Mutating a nanobody against Doc toxin

The surface covered by this nanobody was a mostly helical face of Doc toxin (death on curing protein, from a hydrothermal vent metagenome), together with a short stretch of neighbouring strand. It mixed exposed hydrophobic side chains with charged ones, most of them acidic. Nothing was tested at the bench, so all structures and effects on binding here are a model's predictions.

The target sequence, which may be one domain of the protein: MKKYIVEILDNAIVEIENITDYIAEDSVTNALNWYEDITEKIRSLDSMPERCPIADENPYFDFEVHCLLVSDYRVLYRINGNKVEILHIKHPRMNR

The starting nanobody: QVQLAESGGGLVQPGGSLRLSCSASGGSGPSILSGWYRQAPGKQRELVASIFGVRLNVTNYADSVKGRFTISRDNVEKRVYLEMNNLKPEDTAVYYCNAFVFGENYWGQGTQVTVSS

This is the structural model for those sequences.
């Protein structure tokens, strides 16, 4: 089975860290659980990353963008050769 | 691969102070939890202090060090510090830096702190 190198790009790293802090304002336990879940799901993209559908945001990009759904969060990524690059973490328009 | 390196250990008299530093290199990913652990000869490794978050900085301390030790983080330099004041002989141990990056734990090699007359 082909394995991909999963990289979280700088903007997405900052977004994950900020979301973690935001959740932790209410519950450190919930923030840690969310962090563990999101990072586990992102790591799973090292195999069969084409399984996820094209993101609704794709028209705003010059390349193909996929969306992985983790709870209410949408992980936007591209497949670039042997790499899966995590571009953004989007969350519902409603405040969390 | 993330690599952690401790510095600042040494020999100090009781009542003295030391500042430990931990730097991270290699690898990348979201980092939300860092800490200091220590292990004295013949004892199990124990948590000394931890800091959660990037800007929120929720800290936790072992009861034996509360009021004497302070953990802090420099997000620009990617460093975690442990300010140790009023050191006691029972603080003698190898101190280890720990970080939780991209969902995995990383450990430094340890730095010796000896509190003795």
């Amino acid at each position: 089975m082909k394995k991909y190198i999963v990289e979280i790009l700088d903007n997405a790293i900052v977004e994950i860290e900020n979301i973690t802090d935001y959740i932790a304002e209410d519950s450190v336990t919930n923030a840690l659980n969310w962090y563990e879940d999101i990072t586990e799901k992102i790591r799973s993209l090292d195999s069969m990353p084409e399984r996820c559908p094209i993101a609704d945001e794709n028209p705003y990009f010059d390349f193909e963008v996929h969306c992985l759904l983790v709870s209410d969060y949408r992980v936007l990524y591209r497949i670039n050769g042997n790499k899966v690059e995590i571009l953004h973490i989007k969350h519902p328009r409603m405040n969390r | 691969q993330v690599q952690l390196a401790e510095s600042g250990g040494g020999l100090v008299q009781p009542g003295g102070s030391l500042r430990l530093s931990c730097s991270a290199s290699g690898g990348s990913g979201p980092s939300i939890l860092s800490g200091w652990y220590r292990q004295a000869p013949g004892k199990q490794r124990e948590l000394v202090a931890s800091i959660f978050g990037v800007r929120l900085n929720v800290t936790n301390y072992a009861d034996s060090v509360k009021g004497r030790f302070t953990i802090s983080r420099d997000n620009v330099e990617k460093r975690v510090y442990l300010e140790m004041n009023n050191l006691k002989p029972e603080d003698t141990a190898v101190y280890y830096c720990n970080a939780f990056v991209f969902g995995e734990n990383y450990w430094g090699q340890g730095t010796q702190v000896t509190v003795s007359s």

Numbering runs sequentially along each chain and follows no antibody scheme. At the start, the binder's CDR1 lay against target residues including I8, I13, E17 and Y35. CDR2 covered the target from E17 to L32, and CDR3 reached along the helix bearing Y35 and R43. Each trial made one mutation in the parent, meaning the best design up to that point.

Trial 1 was S31→A in CDR1, and predicted binding was reduced. The serine had hydrogen bonded to target E17 through a backbone contact, while the alanine variant could not be placed on the target with confidence. Alanine lacks only the hydroxyl, so that group may have helped hold the loop in shape.

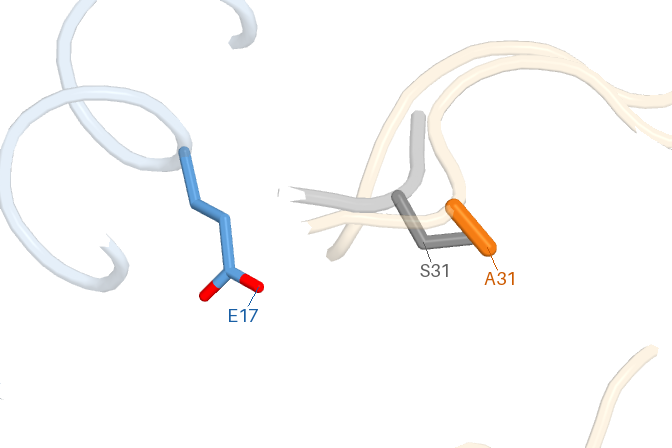
S31→A beside target E17, with the old side chain in gray, the new one in orange and target residues in blue. These views use one predicted model apiece and draw its polar contacts as dashes; the text follows the consensus of the predictions, so the two can differ.

In trial 2, L56→Y in CDR2 made the design less likely to bind, by the model. Leucine had rested against target A24 and E25 and made a backbone hydrogen bond to D21. Tyrosine only grazed D21 and E25, and the binder also lost contacts from P30 to target I8, S31 to target E17 and G103 to target Y35. The ring was probably too bulky for the spot and shifted the whole nanobody.

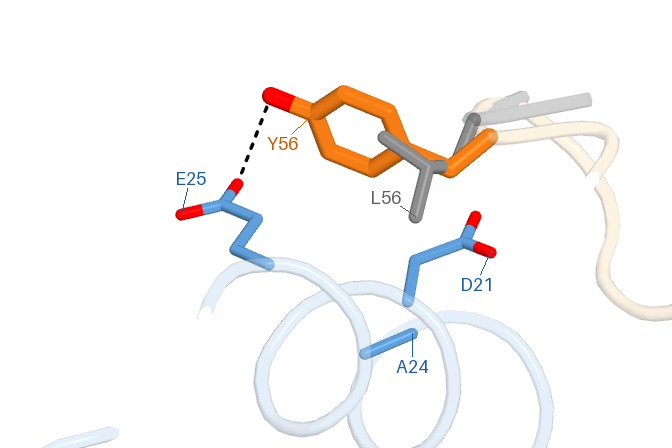
L56→Y with target D21, A24 and E25.

Trial 3, L56→Q, also reduced predicted binding. No reliable bound arrangement emerged to compare with leucine's. Glutamine is flexible and ends in a polar amide, which plausibly made it a poorer partner for the methyl group of target A24 and the carbon stem of E25.

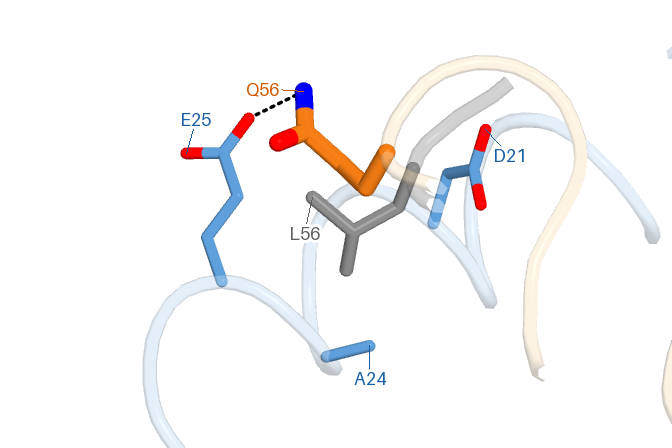
L56→Q beside target D21, A24 and E25.

With L56→N in trial 4, predicted binding was greatly reduced, and the complex was again uncertain. Asparagine is close to leucine in size but polar. Taken with tyrosine and glutamine, it suggested that the patch at target A24 and E25 preferred a side chain both nonpolar and moderate in size.

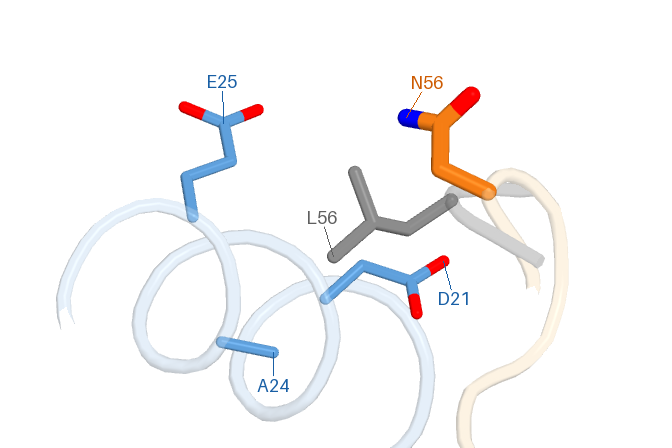
L56→N near target D21, A24 and E25.

Trial 5 made S31→H in CDR1, and the model judged binding less likely. The backbone hydrogen bond to target E17 disappeared, and histidine offered just a glancing contact with target Y35. Binder P30 also came away from E17, and binder G103 lost its hydrogen bond to Y35. The loop seemed unable to fit a ring here without moving.

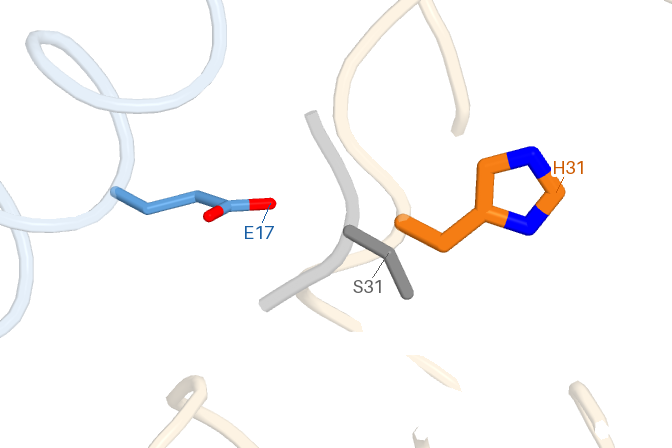
S31→H with target E17.

G29→Y, in CDR1, reduced predicted binding in trial 6. Glycine had only brushed target I13 and E17, and the tyrosine variant had no dependable placement. A residue with little contact can still matter, since glycine allows backbone turns that other residues resist, and that may have been its role here.

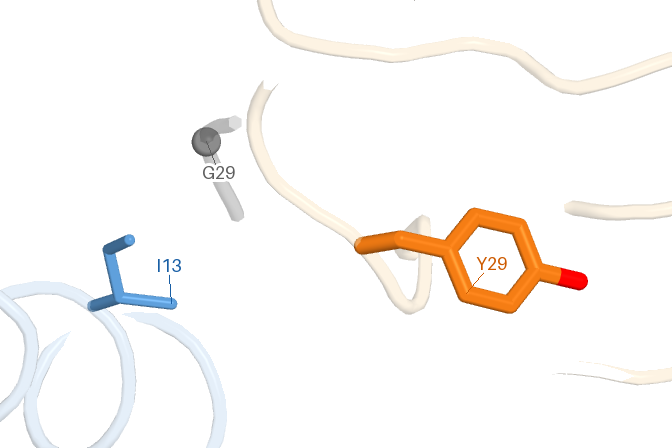
G29→Y laid onto the parent's pose, with target I13.

Trial 7 tried G29→M, and predicted binding was reduced. Unlike glycine, methionine settled against target I8, I16 and Y35, and binder L56 gained packing with target D21. However, the neighbouring binder residue P30 lost its contacts with I8 and I16 and its backbone hydrogen bond to Y35. Methionine apparently displaced proline from a site that proline filled better, which is why a new contact has to be weighed against what the neighbours lose.

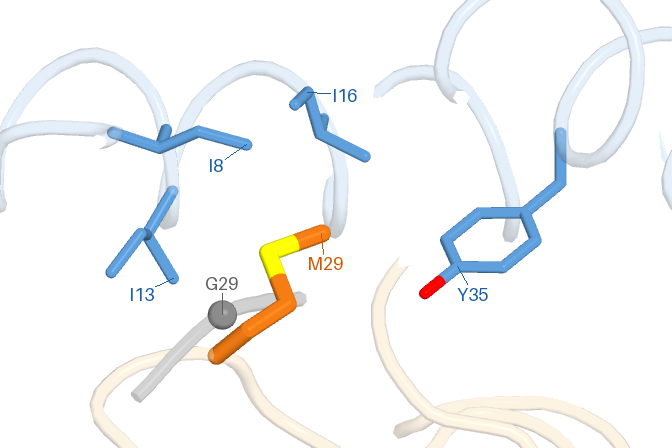
G29→M with target I8, I13, I16 and Y35.

In trial 8, S31→T left the nanobody less likely to bind, by the model. Threonine kept a hydroxyl, yet the backbone hydrogen bond to target E17 faded to a light touch. Binder P30 lost target I8, and binder G103 lost its hydrogen bond to target Y35. Together with alanine and histidine, this suggested that the position needed both serine's polarity and its small, unbranched shape.

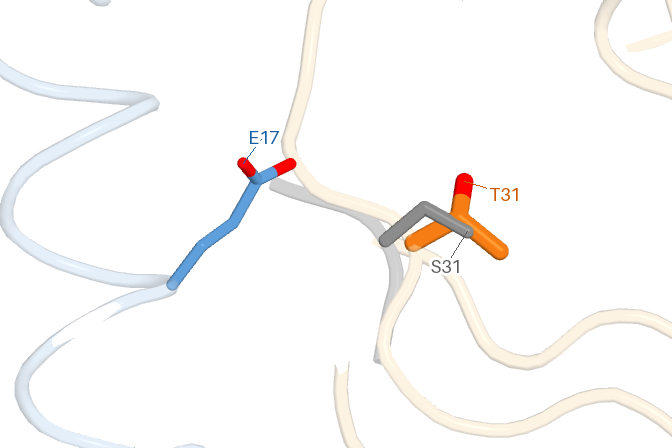
S31→T beside target E17.

Trial 9, G29→I, sharply reduced predicted binding. Glycine's faint contacts with target I13 and E17 gave way to a complex that could not be modelled confidently. Isoleucine branches next to the backbone and restricts it strongly, which fitted the idea that this turn relied on glycine's freedom.

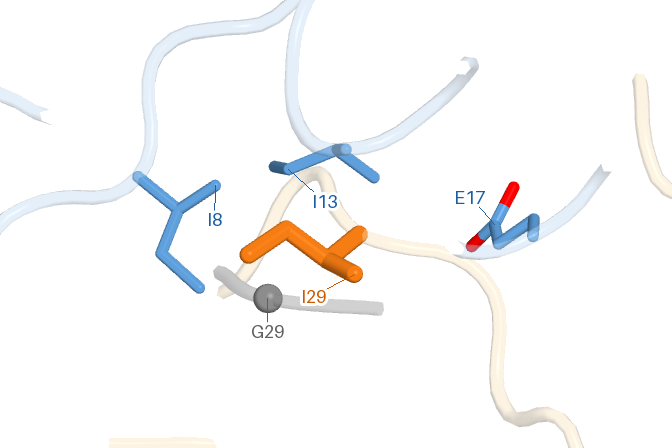
G29→I laid onto the parent's pose, with target I8, I13 and E17.

After R55→K in CDR2, trial 10, predicted binding was essentially unchanged. Lysine kept the positive charge and the backbone hydrogen bond to target D21. Arginine's hydrogen bond to target N18 was lost, as was the contact between binder P30 and target E17, so neither looked essential. The starting design remained the parent.

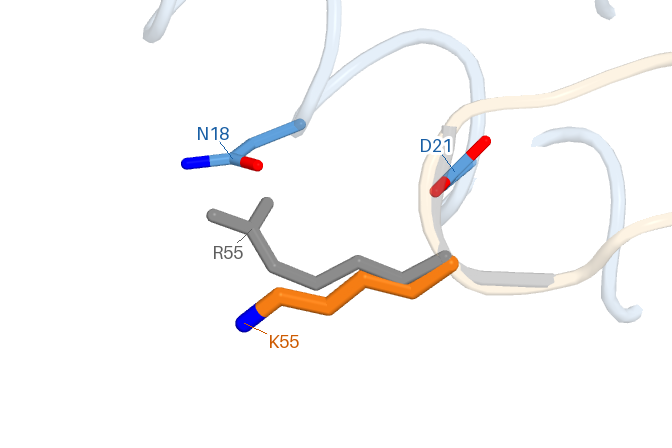
R55→K with target N18 and D21.

Trial 11 made E104→I in CDR3, and predicted binding was improved. Glutamate had both leaned on target R43 and formed a salt bridge with it, whereas isoleucine kept only the packing. Exposed salt bridges often earn little because water competes for both partners, and a hydrophobic side chain may have suited arginine's carbon stem better. Removing a negative charge near an acidic target could also have helped. The mutation was carried forward.

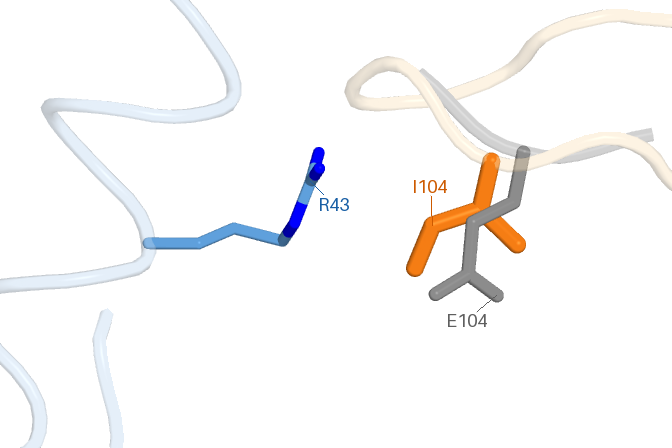
E104→I beside target R43.

Trial 12 repeated G29→Y on the new parent, and the model found it far less likely to bind. Tyrosine made no lasting contact where glycine had skimmed target I13 and E17. As with methionine, binder P30 lost target I8 and I16 and its backbone hydrogen bond to Y35. A new salt bridge from binder R55 to target D21 evidently did not compensate.

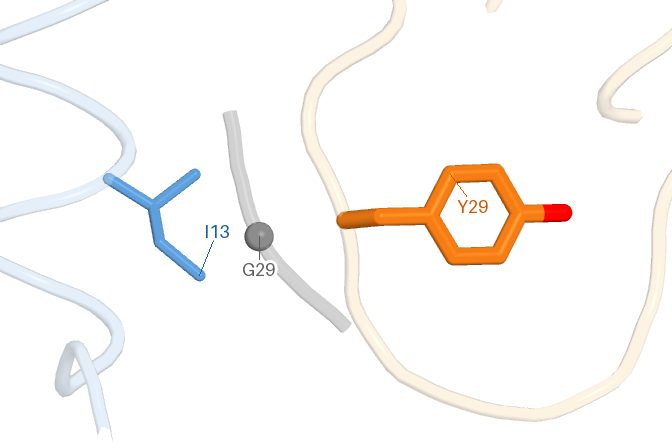
G29→Y near target I13.

In trial 13, I32→V in CDR1 improved predicted binding. Isoleucine in this parent touched target E17, T20 and Y35, and valine retained all of them while being one carbon smaller. Next door, binder L33 gained a contact with target L32. The trim may have let the loop sit closer, and valine joined I104 in the parent.

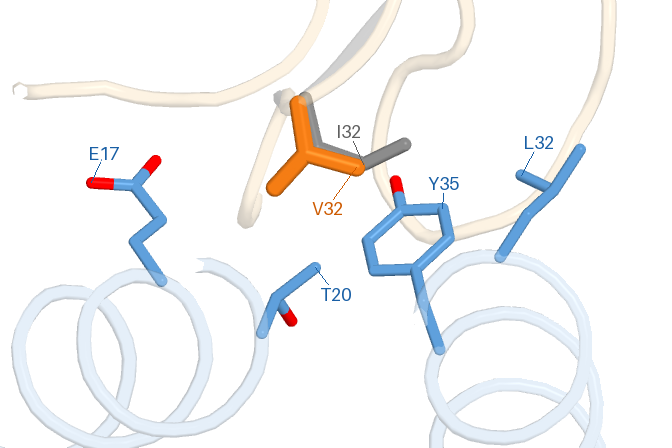
I32→V with target E17, T20, L32 and Y35.

Trial 14 was V101→I in CDR3, which left predicted binding about the same. Both side chains made only marginal contact with target Y35, so the extra carbon seemed to find nothing useful to cover. The parent kept V101.

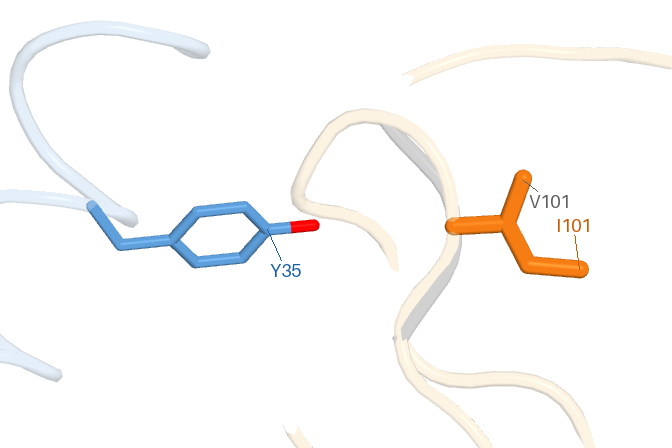
V101→I near target Y35.

F52→G in CDR2 greatly reduced predicted binding in trial 15. The phenylalanine ring had spanned target T20, A24, V28, A31 and L32, and without it the model could not settle on a bound position. Those small and aliphatic residues offered a natural bed for a broad hydrophobic group. Glycine presumably left it bare and may also have loosened the loop.

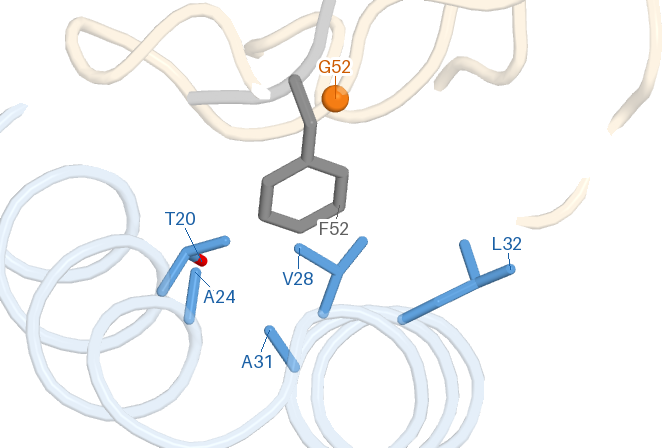
F52→G with target T20, A24, V28, A31 and L32.

For L33→Y in CDR1, trial 16, predicted binding was roughly unchanged, and the parent kept leucine. Tyrosine gave up the contact with target L32 and formed no stable replacement. That contact therefore seemed to be worth little, and was unlikely to be the whole explanation for trial 13.

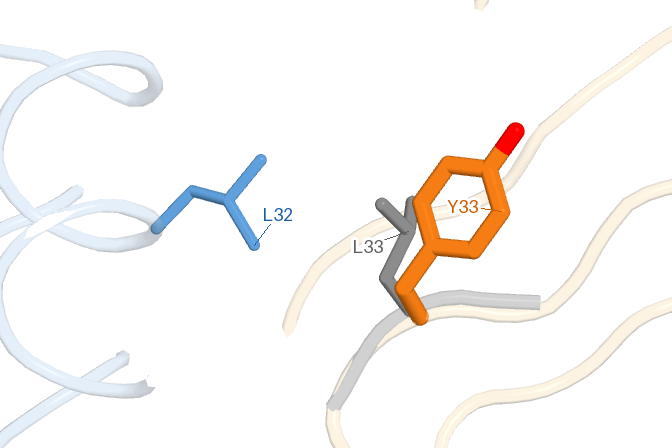
L33→Y beside target L32.

Trial 17, F100→L in CDR3, made the design more likely to bind, by the model. Phenylalanine had touched target L32, Y35 and E36 at the start, but in this parent it lay against Y35 alone. Leucine preserved that contact, and binder F102 newly reached target V6. The smaller side chain may have let CDR3 seat F102 more fully. L100 was carried forward with V32 and I104.

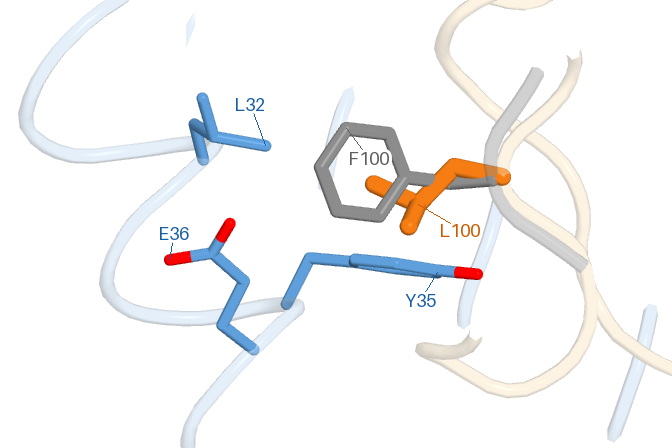
F100→L with target L32, Y35 and E36.

Trial 18 restored the original CDR1 residue with V32→I, and predicted binding was reduced. Contacts with target E17, T20 and Y35 persisted, while binder L33 lost target L32. This mirrored trial 13 and showed that the modelled preference for valine held with L100 present, probably through a subtle difference in fit.

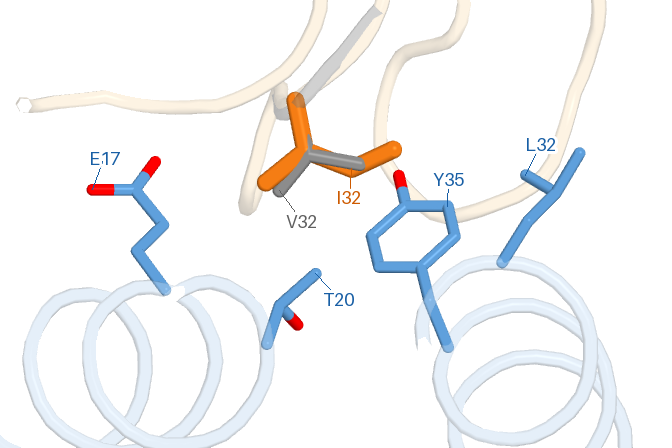
V32→I with target E17, T20, L32 and Y35.

In trial 19, F102→L in CDR3 reduced predicted binding by a large margin. Phenylalanine had nestled among target V6, I8, T39, I42 and R43. Leucine kept the backbone hydrogen bonds to target Y35 and R43 but packed only against I8 and I13, while binder P30 lost target I8, I13 and I16. The same substitution had been favored at position 100, but this site appeared to need the full ring, both to fill it and to keep CDR1 in place. The parent kept F102.

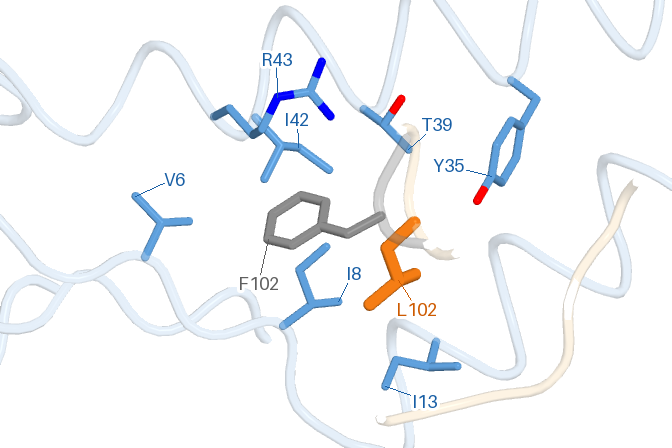
F102→L with target V6, I8, I13, Y35, T39, I42 and R43.

The best design overall came from trial 17 and carried I32→V, F100→L and E104→I. Its predicted binding was greatly improved over the start, and its interface was modelled with confidence.

The final sequence: QVQLAESGGGLVQPGGSLRLSCSASGGSGPSVLSGWYRQAPGKQRELVASIFGVRLNVTNYADSVKGRFTISRDNVEKRVYLEMNNLKPEDTAVYYCNALVFGINYWGQGTQVTVSS

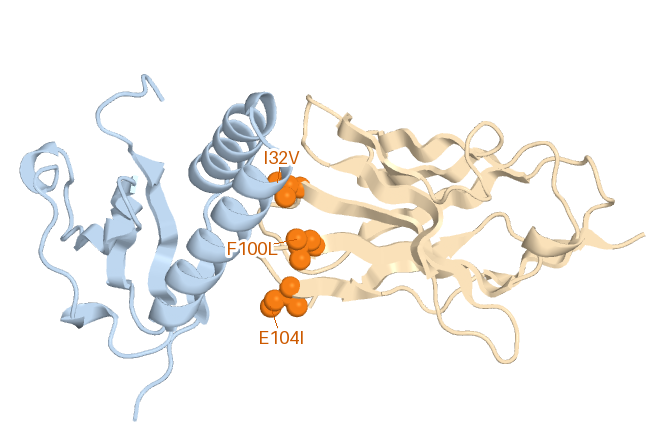
The whole final complex, with the target in pale blue, the binder in pale orange and the side chains that differ from the start as orange spheres.

For this target, the predictions favored a hydrophobic anchor in each binder loop: P30 against target I8, I13, I16 and Y35, the F52 ring across the patch from target T20 to L32, and the F102 ring between the target's strand and the helix bearing T39 to R43. P30 was never mutated, so its importance was inferred from its contacts and from the variants that disturbed them. On either side of it, the model preferred glycine at binder position 29 and serine at 31. In CDR2 it preferred leucine at 56, alongside backbone hydrogen bonds to target D21.

Around those anchors, the predictions favored modest aliphatic side chains on the binder: valine at 32, leucine at 100 and isoleucine at 104, the last even at the cost of a salt bridge. Binder positions 33, 55 and 101 each tolerated the one substitution tried. The changes to avoid, by the model, were bulk on either side of P30, an amide or a large ring at 56, and shrinking F52 or F102.